# Fitting a minibinder to a blue copper domain

An exposed β-strand offers a binder backbone groups to hydrogen-bond with, but pairing with them also means accommodating the side chains and loops alongside. On this blue (type 1) copper domain-containing protein from unclassified Gemmatimonadota, those surroundings mix aromatic rings, charges, glycines and prolines. The binder is a 76-residue minibinder. Every structure and outcome here, and so every conclusion about binding, comes from computation rather than measurement.

Target: MPLHLKRFAPWFHGAGRTSVPPAAVAGVAADVRMAIYKFGTDSVTIAAGQAVRWINDDPVEHTVTFDGTEGGSPVLPHNGTFIHRFDKPGRYTYHCTPHPFMKGVVIVK

Starting binder: QTKRVKVRARRENGEYRFSARDLDTGRPYEPDDDLEASVDGDILVLVNDRAQSTTYYTPNGSDDNEEFFDITIPVR

This is the structural model for those sequences.
């Protein structure tokens, strides 16, 4: 089925089943903590097919907003998390929307 | 460049139906063909074919047979 076919009738998810293996979360190769209005590791390098997890340690809200075509996180409250998997090699810059001086990059090999 | 969107995932007859609205205007929003959504447990899984990426969102609100997700997607 073509992936571009827009259907608002999604896949069925039965109770207790998952379509994302727990190791997809093990595909998280880096944690980036947001603290003191900074991305704590503002440059991370991962392999294609791996993910980054962002964690907001600040009491204020932050976002992970990609500068390219990737989209981003919702507004993340204190302790909010966000996971994004990158399947294509490249350099992916991002920022916090309410705090645009907060910048980071994910390097995907 | 990005758009904030609220997604409603409603379970009907054992399947999920998705609808979306623009969080800034409150108007109904039609997702791009490049985006494919599914729910796994209480996680919204968004596959972005154009970016070749997958994003995982936790819920931000729920009712009896509905879960809500705030997402941020690119604008074409």

Target residues are labelled as such; all others belong to the binder. At the start, Q52, T54 and Y56 of binder strand 5 pair through their backbones with target D87, R85 and I83. T72, in strand 7, pairs with target G72. Each trial is compared with the parent, the best design up to that point.

## Trial 1: N60V

Predicted affinity increases with N60V. Neither side chain makes a steady target contact from this strand 6 position, although E36 gains one with target F12. Valine favors β-structure more than asparagine does, so it may help by steadying the fold. N60V is carried forward.

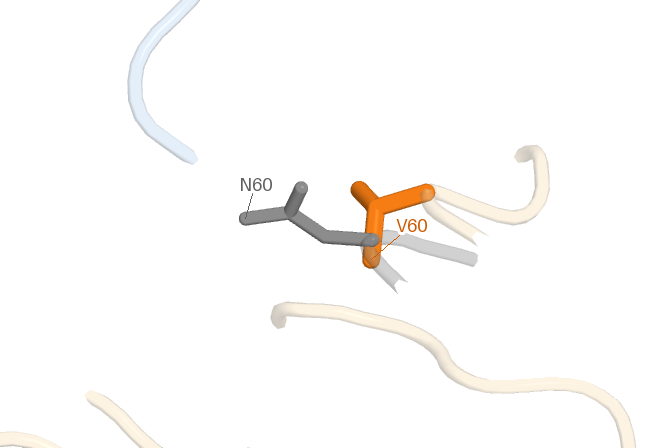
N60V, with no target residue near enough to draw; close-ups show old side chains in gray, new ones in orange and target residues in blue. In every panel, a dashed line is a polar contact in that particular model; the text goes by what most predictions agree on, which may be fewer bonds.

## Trial 2: V39A

V39A is predicted to be severely damaging. Position 39, in strand 3, has no persistent target contact with either side chain, yet the binder repositions and E36 leaves target F12. The smaller alanine may weaken internal packing. The parent stays.

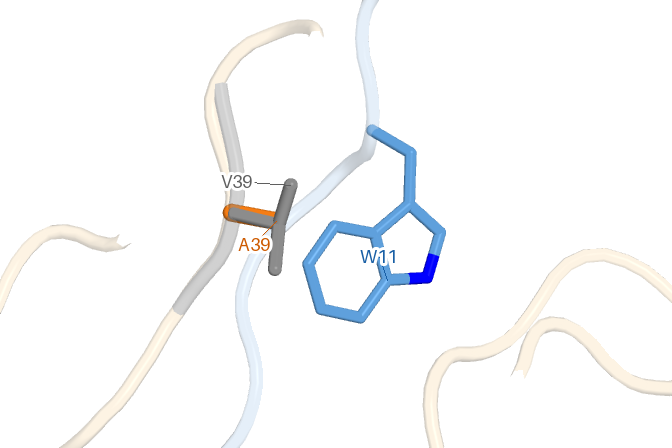
V39A near target W11, with the old binder overlaid on the new pose.

## Trial 3: Y57L

With Y57L, predicted affinity decreases sharply. In strand 5, tyrosine rests against target P74 and F82 and hydrogen-bonds to the backbone of target G72. Leucine keeps the nonpolar contacts but loses the bond; the binding geometry changes and E36 loses target F12. A greasy side chain alone seems insufficient here, and Y57 stays.

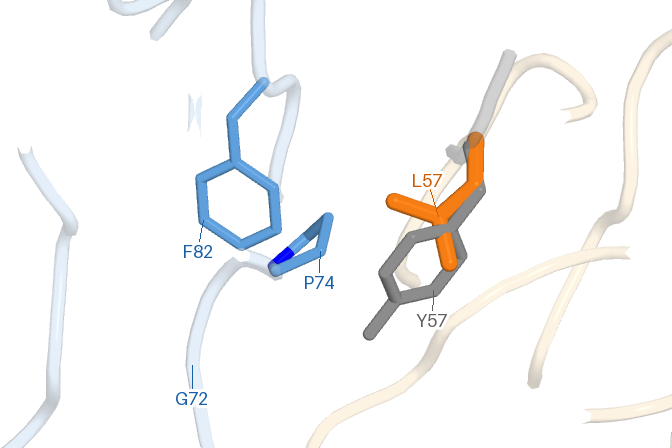
Y57L with target G72, P74 and F82.

## Trial 4: E15V and L46K

Together, E15V and L46K are predicted to be highly damaging. In the parent, E15 of strand 2 touches target G16, while L46 of strand 4 has no steady target contact. The variant cannot be placed reliably on the target. A charge replacing leucine could disturb the fold, but the two effects cannot be separated. Neither is kept.

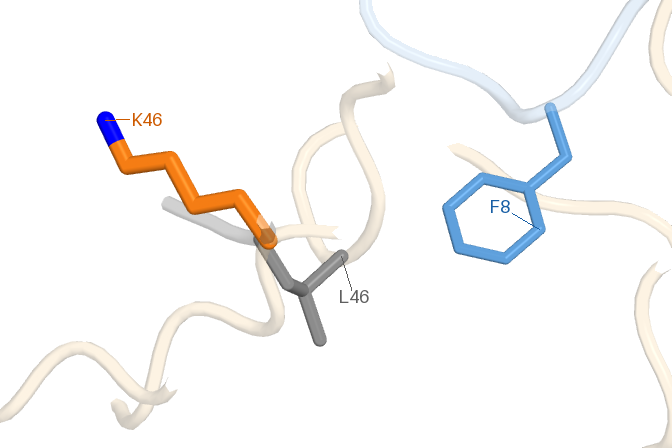
L46K near target F8, with the variant overlaid on the parent's pose.

## Trial 5: S38G

Predicted affinity decreases with S38G. Serine in strand 3 grazes target T18, whereas glycine brushes target A9, P10 and W11 in an altered pose that separates E36 from target F12. Glycine's flexibility may loosen the strand. Serine is retained.

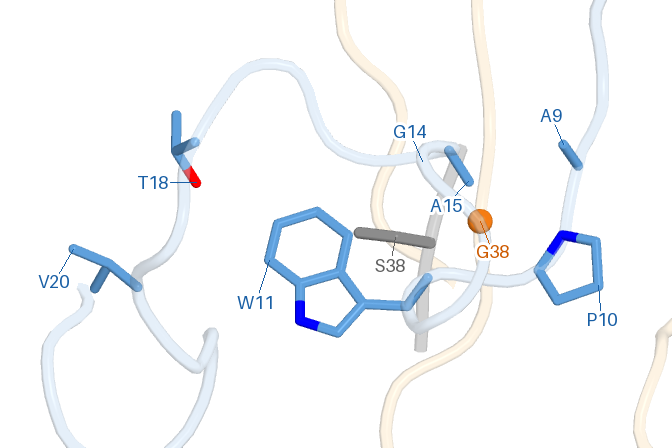
S38G with target A9, P10, W11 and T18 among the surrounding residues.

## Trial 6: L35Q and D40Y

Combining L35Q with D40Y brings a large decrease in predicted affinity. Both lie in strand 3, where L35 has no lasting target contact and D40 meets target V20. No dependable binding arrangement emerges for the variant. Lost hydrophobicity at 35 or added bulk at 40 could be responsible, and both are discarded.

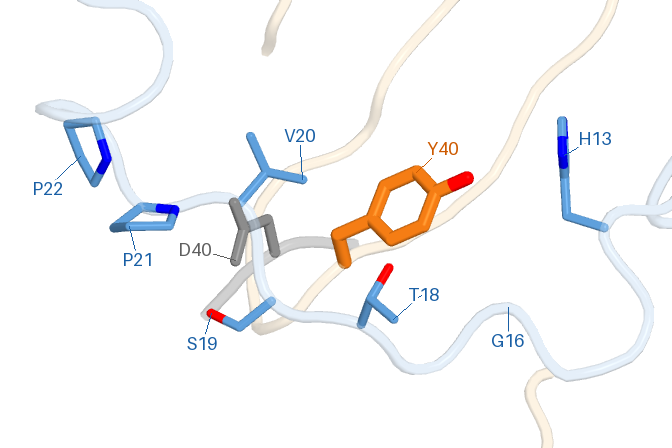
D40Y beside target S19, V20, P21 and P22.

## Trial 7: T72I

T72I is predicted to be strongly damaging. Threonine pairs with the backbone of target G72 and also hydrogen-bonds to that of target S73. Isoleucine lies along target G71 through P74 without those bonds, and T2 loses target G71. This loop appears to need polar partners more than broader nonpolar coverage, so T72 remains.

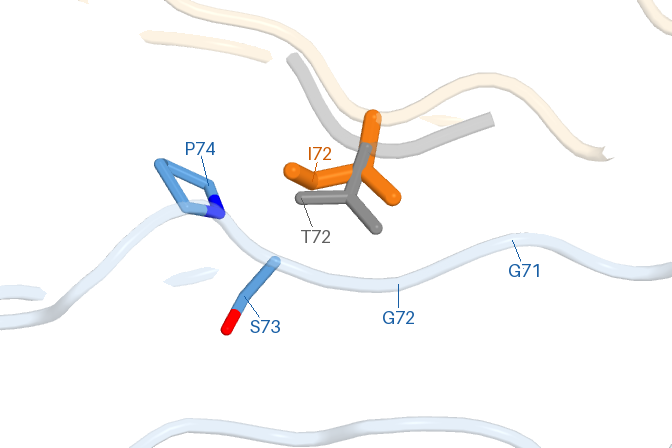
T72I against target G71, G72, S73 and P74.

## Trial 8: A37P and E67P

The pair A37P and E67P is predicted to be advantageous. In strand 3, alanine only skims target F12, G14 and A15, while proline settles against target W11. Position 67, in strand 7, has no steady target contact before or after. T2 loses target G71, and E36 loses target F12.

Proline rings often sit well against tryptophan, and proline also restricts the backbone. Either effect could contribute, and neither substitution is tested alone. Both enter the parent.

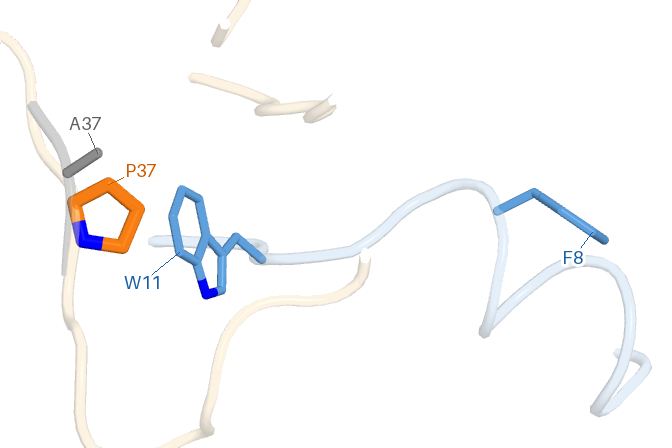
A37P with target F8 and W11.

## Trial 9: Y56W

Y56W decreases predicted affinity. Tryptophan preserves the backbone pairing and side-chain contact with target I83, but only leans against target R85, to which tyrosine forms a hydrogen bond. The larger ring apparently does not compensate for the missing hydroxyl. Tyrosine stays.

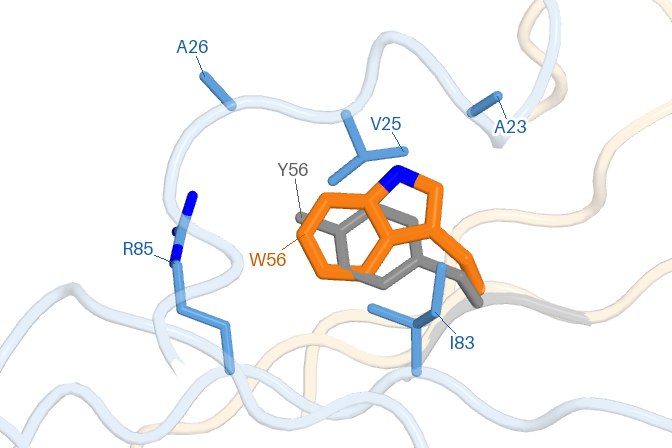
Y56W with target A23, I83 and R85 among its neighbors.

## Trial 10: I43T

I43T is predicted to be tolerated, leaving affinity about the same. Neither residue at this strand 4 position holds a target contact, although the binder sits differently. Threonine's similar β-branched shape may be enough. With no clear gain, the parent is unchanged.

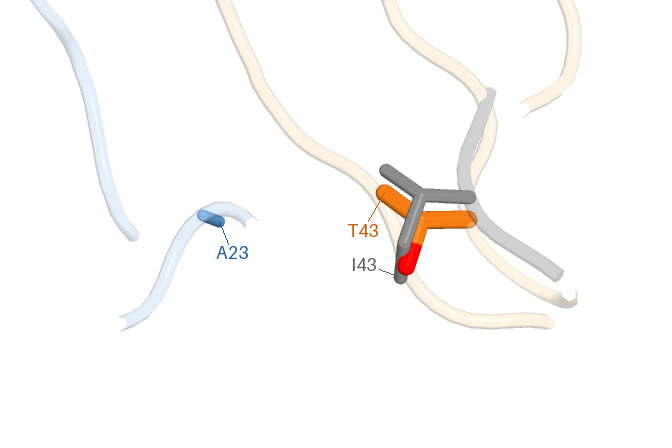
I43T near target A23.

## Trial 11: L35Q

On its own, L35Q decreases predicted affinity steeply. Leucine makes only glancing contact with target W11, while glutamine lies against it and adds a hydrogen bond involving the backbone, with the binder displaced. These added contacts do not explain the loss; leucine may instead support the binder's core. This substitution could account for trial 6, though the parent differs, and it is again dropped.

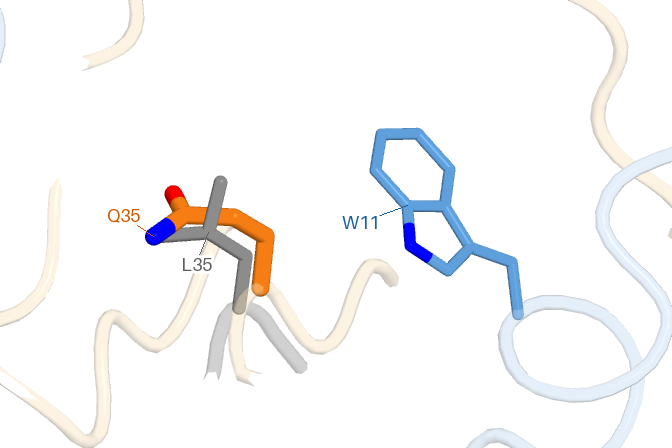
L35Q beside target W11.

## Trial 12: S53R

S53R is predicted to be very damaging. Serine, in strand 5, sits against target H84 and hydrogen-bonds to it. With arginine, the prediction finds no trustworthy placement for the binder. A long, charged side chain probably fits poorly beside the paired strands. S53 is kept.

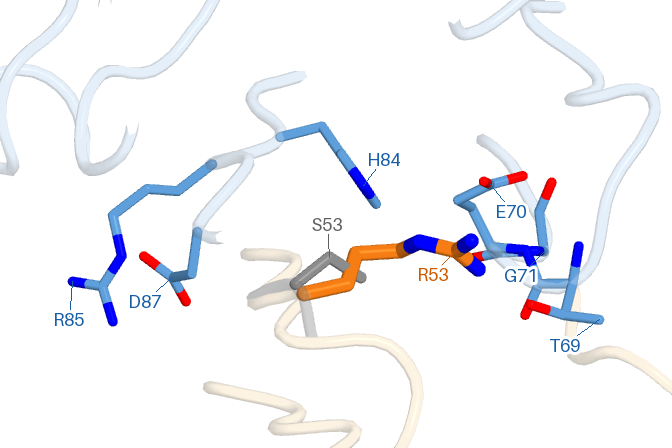
S53R near target E70, H84, R85 and D87, with the variant overlaid on the parent's pose.

## Trial 13: D32N

Predicted affinity is essentially unchanged by D32N. The loop aspartate just reaches target W11; asparagine has no steady contact, and the binder moves. The negative charge seems to matter little here. The parent stands.

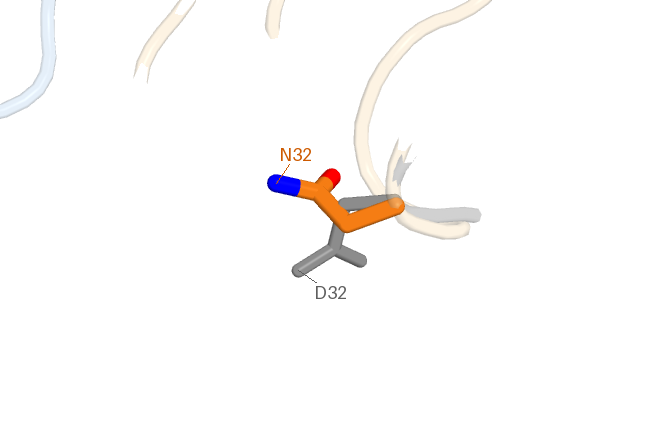
D32N, with the old binder overlaid on the new pose and no target residue near enough to draw.

## Trial 14: G14K and I73T

A large decrease in predicted affinity follows G14K with I73T. Loop position 14 makes no steady target contact in either design, and position 73, in strand 7, grazes target G71 in both. The binder reorients, but the contacts offer no explanation. Either a glycine-dependent turn or packing around isoleucine may be disturbed. Neither substitution is adopted.

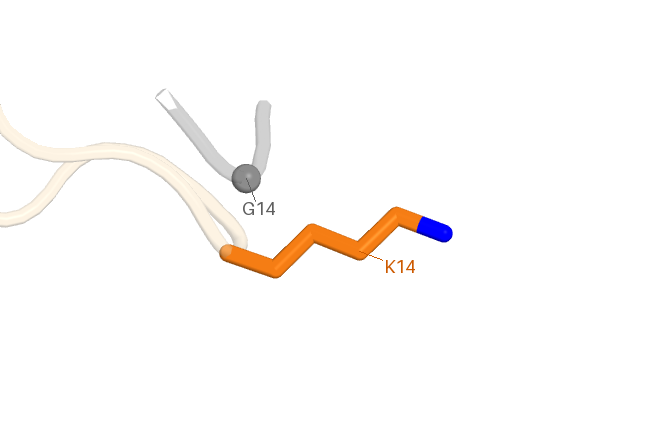
G14K, with no target residue near enough to draw.

## Trial 15: Y56H

Y56H is predicted to do severe damage. The parent's tyrosine engages target I83 and R85, whereas the histidine variant yields no reliable bound structure. Histidine is shorter and more polar, and may be unable to cover the isoleucine while reaching the arginine. With trial 9, this suggests that aromaticity alone is not enough. Y56 remains.

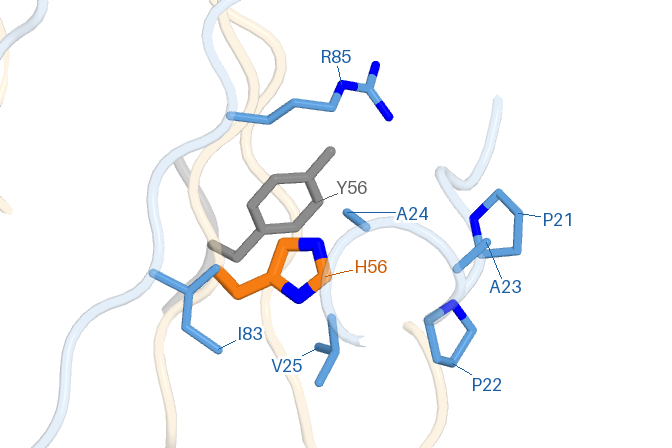
Y56H with target P22, A23, I83 and R85 among the nearby residues.

## Trial 16: I73Q

With I73Q, predicted affinity decreases greatly. Both side chains merely brush target G71, but N48 loses its hydrogen bond to the backbone of target T69, and R50 loses contact with the same residue. Isoleucine may help hold the binder in shape against this loop, which would also fit trial 14. It stays in place.

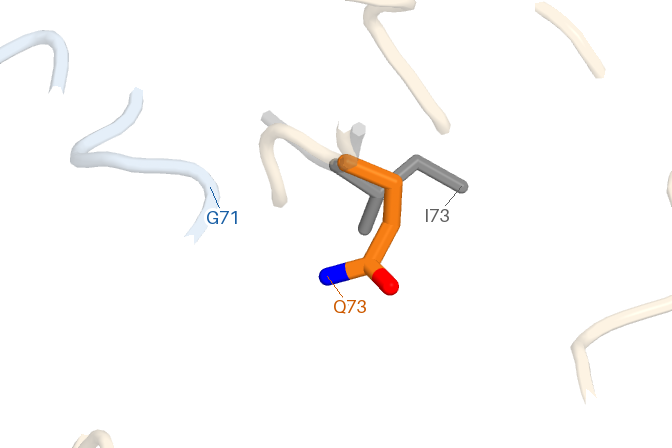
I73Q near target G71.

## Trial 17: P37T and S38H

P37T and S38H together are predicted to be heavily damaging. Threonine gives up proline's contact with target W11 and only skims target F12, G14 and A15. Histidine, replacing a serine with no steady contact in this parent, hydrogen-bonds to the backbone of target A15 and touches target G16.

Binder R8, R10 and R17 now meet target W11, while F18 leaves it and R50 leaves target T69. Exchanging proline and phenylalanine for arginines around the tryptophan may be costly, but neither substitution can be singled out. Both are dropped.

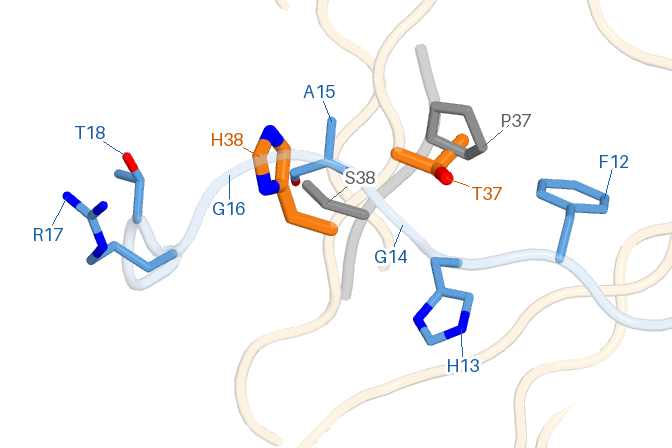
P37T and S38H beside the target loop from F12 to T18.

## Trial 18: T55S

Predicted affinity increases with T55S. Like threonine, serine in strand 5 touches target F82 and hydrogen-bonds to target H84; elsewhere, D40 gains contact with target P22. Removing a methyl group while keeping the hydroxyl may let the binder seat more comfortably. T55S joins the parent.

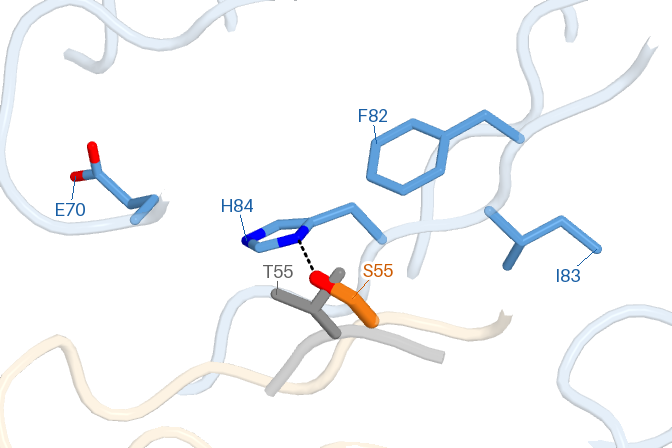
T55S with target E70, F82, I83 and H84.

## Trial 19: S53N

S53N is predicted to be damaging. Asparagine keeps the contact and hydrogen bond with target H84 and also reaches target E70. However, the binder moves, A51 loses target E70, and D40 loses target P22. As with arginine, extra size seems the likely problem. Serine is retained.

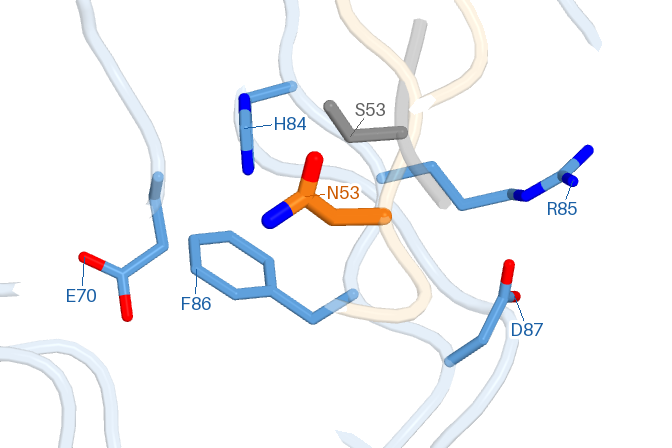
S53N with target E70, H84, R85, F86 and D87.

## What this target wants from a binder

The best design comes from trial 18 and carries N60V, A37P, T55S and E67P. Its predicted affinity is much higher than that of the starting binder, and its interface is modelled with confidence.

Final binder: QTKRVKVRARRENGEYRFSARDLDTGRPYEPDDDLEPSVDGDILVLVNDRAQSTSYYTPVGSDDNEPFFDITIPVR

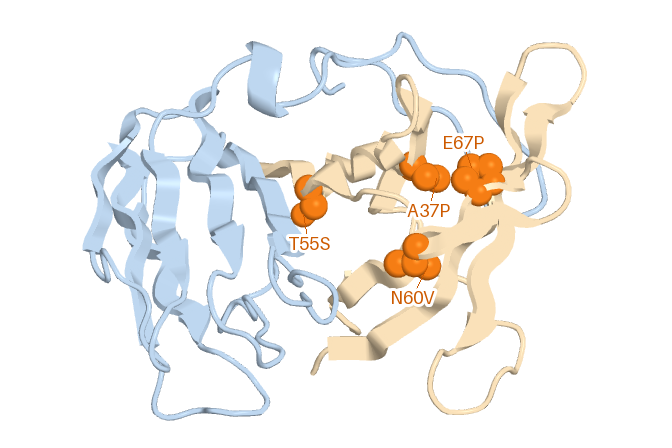
The final complex, with the target in pale blue, the binder in pale orange and side chains that differ from the start as orange spheres.

The predictions favor strand pairing through Q52, T54 and Y56, with small hydroxyl-bearing side chains at 53 and 55 facing target H84. They prefer tyrosine at 56, which contacts target A23 and I83 and bonds to target R85, and at 57, which spans target P74 and F82 and bonds to target G72. The target loop from T69 to S73 is further served by polar N48 and T72.

Target W11 offers a nonpolar patch, surrounded in the final model by V7, F18, P31, P37 and L46. Nearby, F18 pairs with the backbone of target F12, and E36 forms a salt bridge with target R17, though these bonds are not tested individually.

The predictions also favor hydrophobic residues at 35, 39, 60 and 73, probably to support the fold. They argue against enlarging residue 53, placing glycine at 38, or giving up the hydrogen bonds at 56, 57 and 72 for nonpolar contact alone.